Client: The target is a putative quinol monooxygenase from Microbulbifer.

Target sequence: MAWVPAGSRRKIAKWCDEQCPDDLVTYTSEEDSGMDGYTVSVVFEASSDKVEEMEQVVKDVYLPSIRESGMREYRWYRSRQDPRTFLLFMTWDSEAAFQAHVNTPHIQKAEADFVSKGILVKPAPESYWQYLKP

Starting minibinder: QLEEFADFLEANSEAFEAAAEESPQAETAYELLIDIFEKAEEAYEEAKEGDSEGEARLEFMLELFGMYLERFFRQFLQ

Predicted structure:
């Protein structure tokens, strides 16, 4: 952290405006989804030589995650088409419970490991789902 | 985009550091942002020498930095 880089604040601020969707799509998760929960999925694509490391991350985060307050569902899947591709599908009591999960030591360590060990071949953005009552 | 992220980190360094002092979670997230940025710098130096793998890694690291920066902003600066 001794190096302090230079660059342009204006383009980063514009990027934040274009990348921040909160004002466009807002769900009142506690009022509307109290029974339905807050559902998130993530697709991870591991490097071909890092599949065992990815599997170890899954093992390391599973038990601590299912013991978290507000956890309703926390399931990992491997793609049938590509054994290097993993799906995490999870439901929490609320958005706040999900955000607390993201900040646990076991998840922060997993994210640090992804970067330090080069486990993924691409970013793994979160997808958010609303229960669709038929 | 590397220089733009560098400016953003520098211009907001006091805010990042204040959040990190008040929250262990913010400290860990800030350290991750710095680690990603350093890897982007390494990839940039490789890309400057014509390494196509360096160019791909640079693009990947910059995309990753933006994703974690947005999350940091939401969770600790807003």
């Amino acid at each position: 952290m001794a190096w302090v880089p230079a660059g342009s604040r204006r383009k980063i601020a514009k990027w934040c405006d274009e990348q921040c969707p909160d004002d466009l799509v807002t769900y009142t998760s506690e009022e509307d989804s109290g029974m339905d929960g807050y559902t998130v999925s993530v697709v991870f694509e591991a490097s071909s030589d890092k599949v065992e490391e990815m599997e170890q991350v899954v093992k390391d985060v599973y038990l601590p995650s299912i013991r978290e307050s507000g956890m309703r569902e926390y399931r990992w899947y491997r793609s049938r088409q590509d054994p290097r591709t993993f799906l995490l599908f999870m439901t929490w009591d609320s958005e706040a419970a999900f955000q607390a999960h993201v900040n646990t030591p076991h998840i922060q360590k997993a994210e640090a490991d992804f970067v330090s060990k080069g486990i993924l071949v691409k970013p793994a953005p979160e997808s958010y789902w609303q229960y669709l009552k038929p | 985009q590397l220089e733009e992220f560098a400016d953003f980190l520098e211009a907001n360094s006091e805010a990042f550091e204040a959040a990190a002092e008040e929250s262990p979670q913010a400290e860990t997230a800030y350290e991750l942002l710095i680690d990603i940025f350093e890897k982007a710098e390494e990839a940039y130096e490789e890309a400057k020498e014509g390494d196509s793998e360096g160019e791909a890694r640079l693009e990947f690291m910059l995309e990753l930095f933006g994703m974690y920066l947005e999350r940091f902003f939401r969770q600790f600066l807003q």

Consultant: All structures and binding effects here are computed, not measured, and may be mistaken.

Client: Is changing the binder's Glu63 to Tyr and Phe76 to Glu favourable for binding?

Consultant: Strongly unfavourable, by prediction. In helix 3, Glu63 rests against target Pro123 and Phe76 grazes target Asn103. The mutant has no reliable placement, leaving the cause unclear.

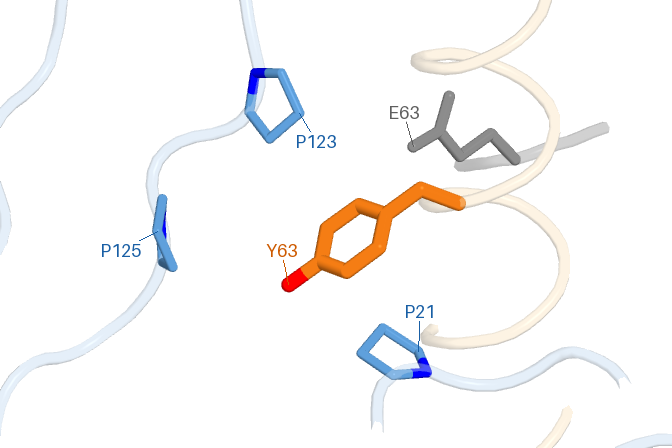
Glu63 to Tyr near target Pro123 and Pro125, with the old side chain gray, the new orange and target residues blue. The close-ups each come from a single predicted structure, whose polar contacts are dashed; the discussion ignores those that don't recur across predictions.

Client: If Phe60 to Leu and Glu63 to Gln were the only differences, would binding stay the same?

Consultant: No, predicted binding increases, making this the parent. Leu60 keeps the target's Val121, Lys122 and Pro123 but releases Leu120, while Gln63 stays on Pro123. The binder shifts, bringing its Lys39 to target Ser116. A smaller hydrophobic residue may suit this loop.

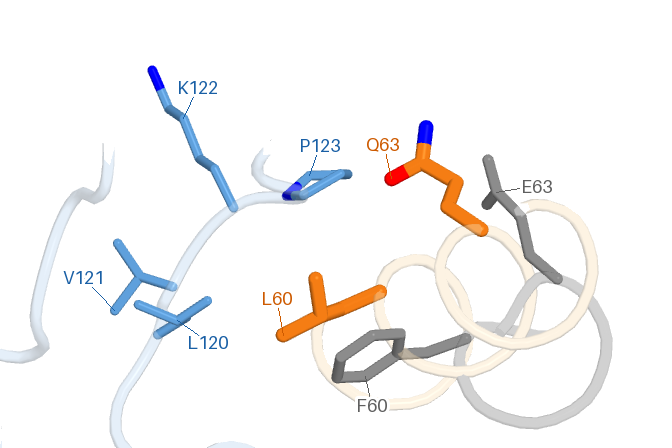
Phe60 to Leu and Glu63 to Gln beside target Leu120 through Pro123.

Client: What do Gln63 to Glu and Phe73 to Gln do?

Consultant: Nothing notable; predicted binding holds, and the parent stays. Glu63 still meets target Pro123, while Gln73 loses target Ile12 and Ala13. Tolerating Glu63 hints that Leu60 drove the previous gain.

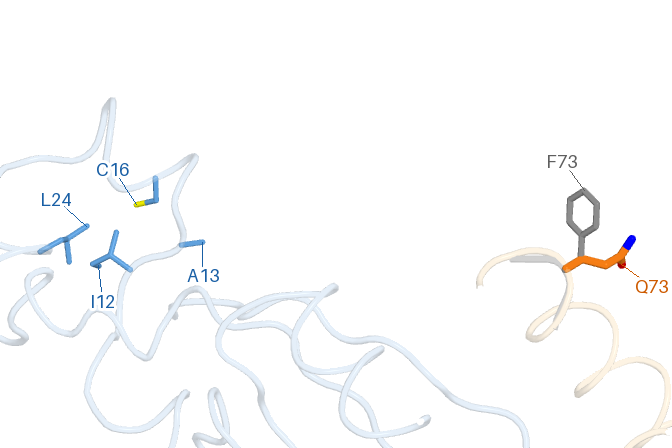
Phe73 to Gln near target Ile12 and Ala13.

Client: Will the mutant with Ala15 to Asp and Ile34 to Arg bind worse?

Consultant: No, about equally in the prediction, so neither is kept. Position 15 has no lasting contact either way. Arg34 gives up Ile34's contacts with target Met1 and Trp3, which seem dispensable.

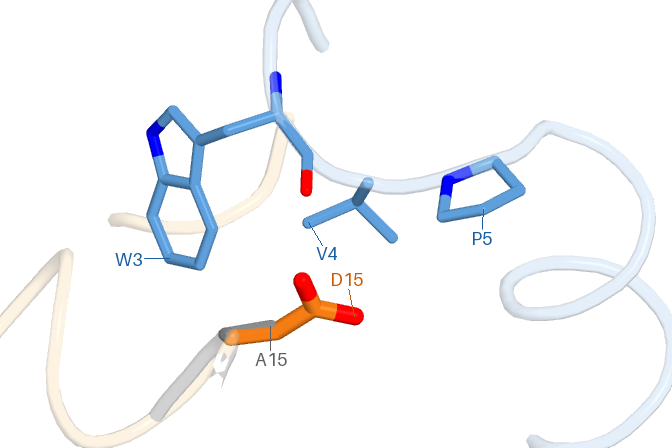
Ala15 to Asp near target Trp3 and Val4, with the old binder laid onto the new pose.

Client: Rate Phe8 to Leu with Leu9 to Ile.

Consultant: Most likely neutral for predicted binding; the parent stands. In helix 1, position 8 trades target Ile12 and Trp15 for Lys11, and position 9 leaves target Trp3, apparently at little cost.

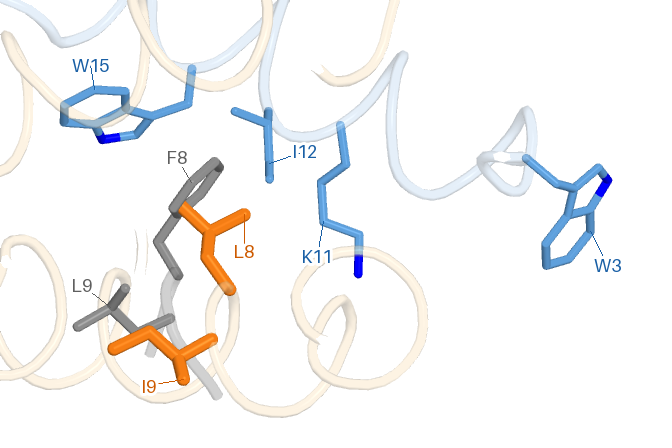
Phe8 to Leu and Leu9 to Ile near target Trp3, Lys11, Ile12 and Trp15.

Client: Is Asn12 to Asp with Leu60 to Met favourable?

Consultant: Unfavourable, the prediction says, so both are dropped. Asp12 keeps target Ile12 and exchanges Gly7 for Ser8. Met60 adds target Leu120, but its longer, flexible chain may fit less well than leucine.

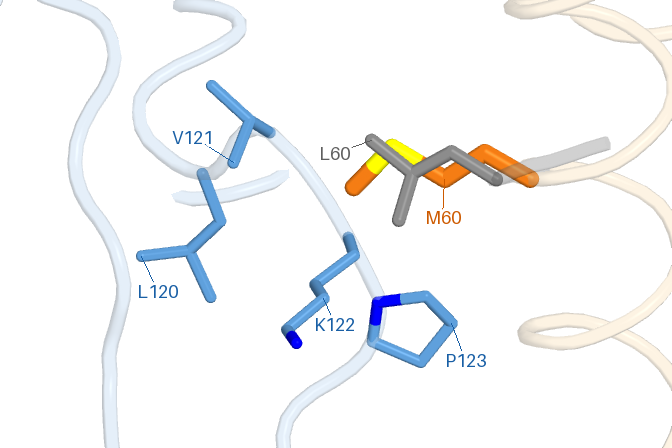
Leu60 to Met beside target Leu120 through Pro123.

Client: With only Ser13 to Phe and Phe76 to Thr, would binding remain the same?

Consultant: No, it is expected to decrease, and the parent stays. Phe13 loses serine's contact with target Trp3 and its hydrogen bond to the Val4 backbone, which a phenyl ring cannot make. Thr76 loses a faint touch on target Asn103. Either could matter.

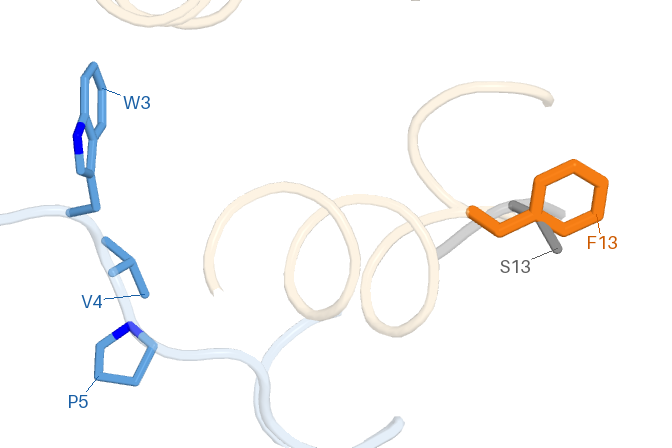
Ser13 to Phe near target Trp3, Val4 and Pro5.

Client: What do Leu60 to Phe and Gln75 to Lys do?

Consultant: They weaken predicted binding greatly and are discarded. No dependable arrangement emerges. The starting design docks with Phe60, so suspicion falls on losing Gln75's hydrogen bonds to target Gln99 and Asn103. Lysine adds charge and cannot accept such bonds.

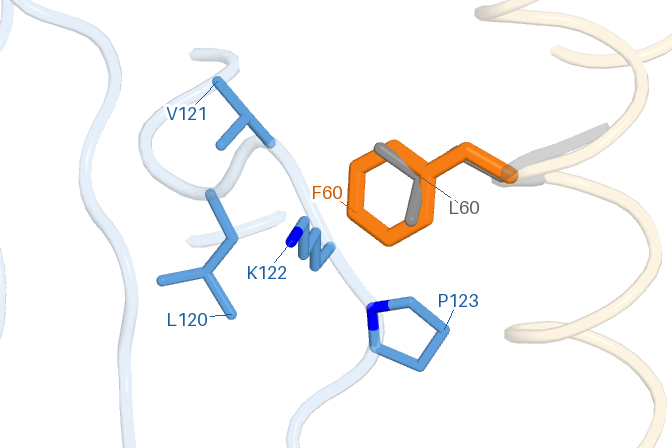
Leu60 to Phe beside target Leu120 through Pro123, with the mutant laid onto the parent's pose.

Client: Will Ala29 to Pro with Leu32 to Trp bind worse?

Consultant: Yes, far worse by prediction, so the parent remains. Ala29 brushes target Gln108, and Leu32 lies against target Glu111 and Val115. The mutant's position is uncertain; proline may distort helix 2, or tryptophan may crowd the target's helix.

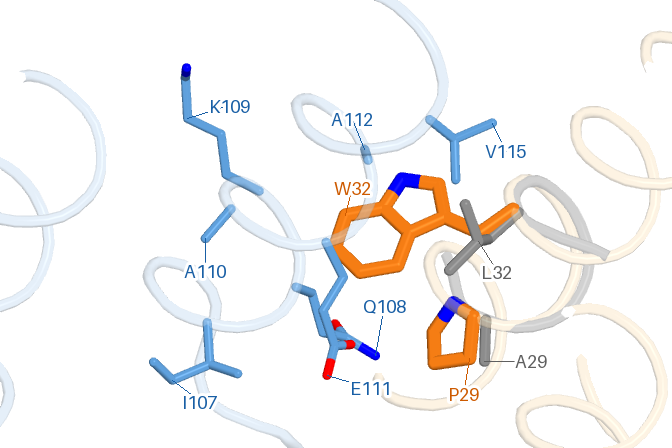
Leu32 to Trp and Ala29 to Pro near target Gln108, Glu111 and Val115, with the mutant laid onto the parent's pose.

Client: Rate Ala15 to His with Arg74 to His.

Consultant: Probably neutral in the model, and neither is kept. Position 15 still lacks a stable partner. Arg74 skims target Gln99; His74 also reaches target Leu24, Tyr27 and Glu95, all only lightly.

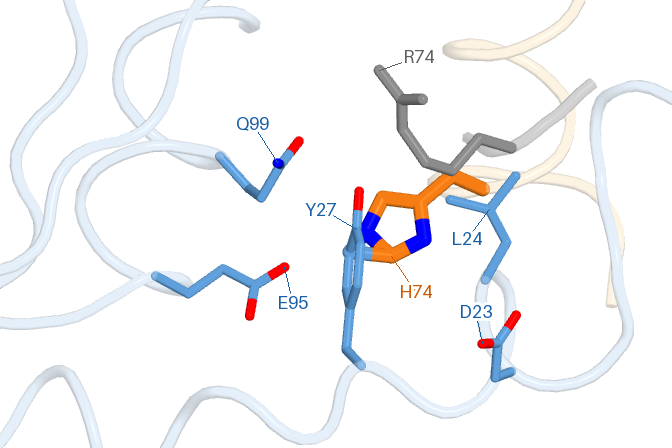
Arg74 to His near target Leu24, Tyr27, Glu95 and Gln99.

Client: Is Leu60 to Met with Glu70 to Arg favourable?

Consultant: It is predicted to be unfavourable, leaving the parent unchanged. Position 70, previously unengaged, gains a salt bridge to target Asp17 and touches Cys20 and Leu24. Met60 again adds target Leu120, while binder Lys39 leaves target Ser116. Both methionine mutants fare worse, implicating Met60 without isolating it.

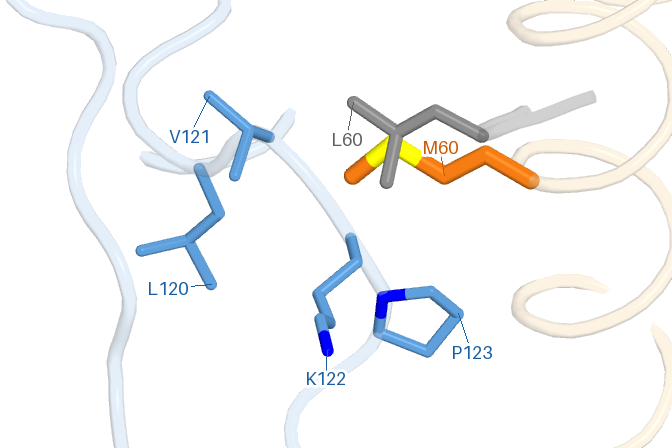
Leu60 to Met against the target loop from Leu120 to Pro123.

Client: Would binding stay the same with just Thr28 to Ala and Asp35 to Met?

Consultant: No, computed binding increases, giving a new parent. Ala28 keeps target Gln108. Where Asp35 only grazes target Val115 and Ser116, Met35 settles against both and Ala112. This largely nonpolar patch plausibly prefers methionine to a charge, though Ala28 may contribute. Binder Arg71 loses its salt bridge to target Glu126 but keeps Glu111.

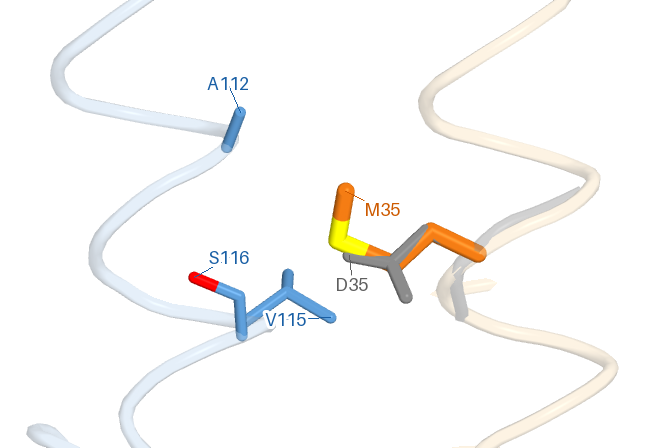
Asp35 to Met near target Ala112, Val115 and Ser116, with the old binder laid onto the new pose.

Client: What do Phe5 to Met and Gln63 to Glu do?

Consultant: Predicted binding holds steady, so the parent does too. Position 5 exchanges target Trp15 for a glancing contact with Trp3. Glu63 retains target Pro123, again suggesting that charge matters little there.

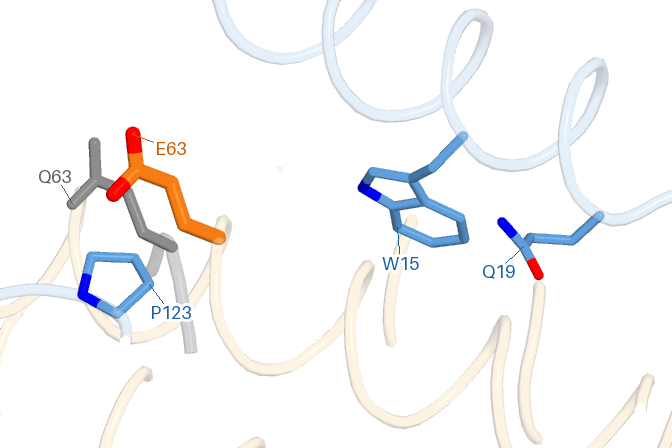
Gln63 to Glu near target Trp15, Gln19 and Pro123.

Client: Will Arg71 to Tyr with Gln75 to Leu bind worse?

Consultant: Yes, much worse in the prediction, and both are dropped. Arg71 touches target Val102 and pairs with Glu111; Gln75 hydrogen-bonds to target Gln99. Tyrosine cannot replace that salt bridge, nor leucine that hydrogen bond, perhaps explaining why no convincing complex appears.

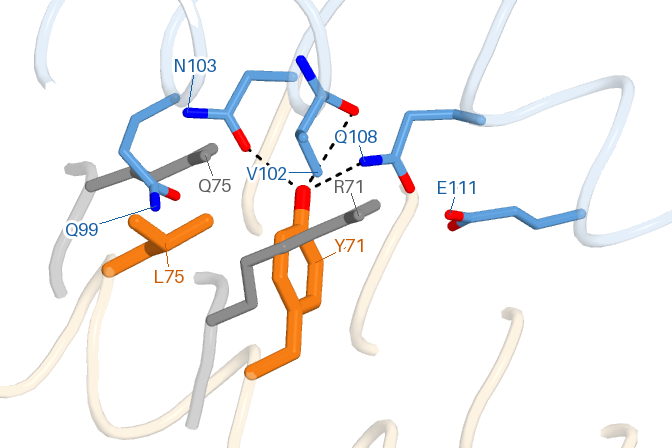
Arg71 to Tyr and Gln75 to Leu near target Gln99, Val102 and Glu111.

Client: Rate Ala15 to Phe with Leu60 to Trp.

Consultant: Most likely very harmful to predicted binding; the parent stays. Position 15 loses its contact with target Trp3 in this parent. Trp60 adds target Leu120, but binder Gln25, Ala28 and Gln63 lose contacts with target Asn103, Gln108 and Pro123, respectively. The large ring may prop the surfaces apart.

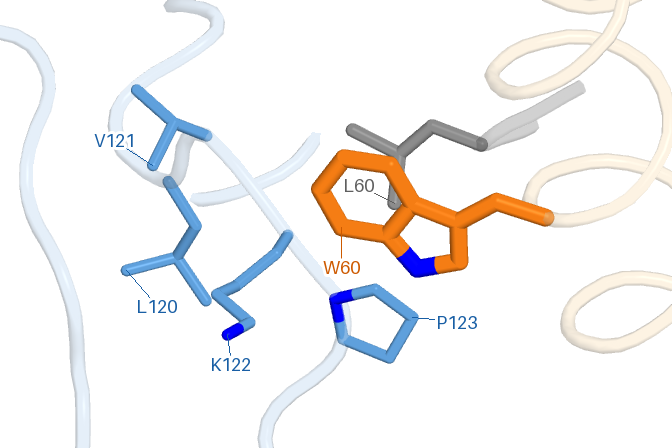
Leu60 to Trp beside target Leu120 through Pro123.

Client: Is Phe5 to Met with Leu69 to Ser favourable?

Consultant: Favourable by prediction, and both are kept. Position 5 releases target Trp15, and position 69 loses its faint contact with target Ile12. The binder shifts, and its Lys39 regains target Val115. Met5 appeared in a neutral pair, which points tentatively to Ser69, but the contacts do not explain the gain well.

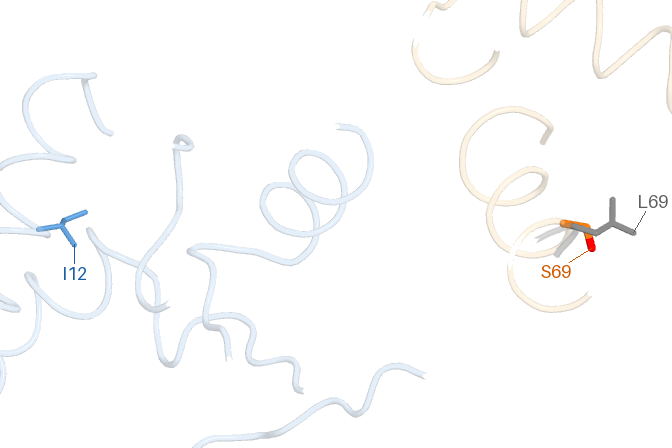
Leu69 to Ser near target Ile12.

Client: Which design is best overall?

Consultant: This last one, predicted to bind far better than the start, with a confidently modelled interface. It carries Met5, Ala28, Met35, Leu60, Gln63 and Ser69.

Final sequence: QLEEMADFLEANSEAFEAAAEESPQAEAAYELLIMIFEKAEEAYEEAKEGDSEGEARLELMLQLFGMYSERFFRQFLQ

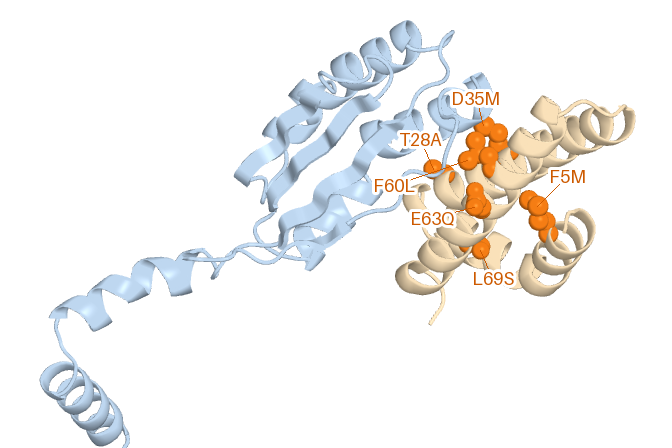
The final complex, with the target pale blue, the binder pale orange and side chains differing from the start as orange spheres.

Client: What does this target want from a binder?

Consultant: The predictions favour an interface carried by binder helices 2 and 3. On helix 2, nonpolar Leu32, Met35 and Ile36, joined by Lys39, gather around target Val115, while Gln25 and small Ala28 meet target Gln108. On helix 3, Leu60, Leu64 and either Gln or Glu at 63 cover target Pro123. Binder Tyr68 and positively charged Arg71 engage target Glu111, and Gln75 supplies a hydrogen bond to target Gln99.

They disfavour mutants with larger side chains at 60, aromatic bulk at 32 or 63, proline at 29, or replacements for Arg71 and Gln75, though each comes paired with another substitution. Contacts with the target's N-terminal region come and go, and gaining contacts does not by itself improve predicted binding.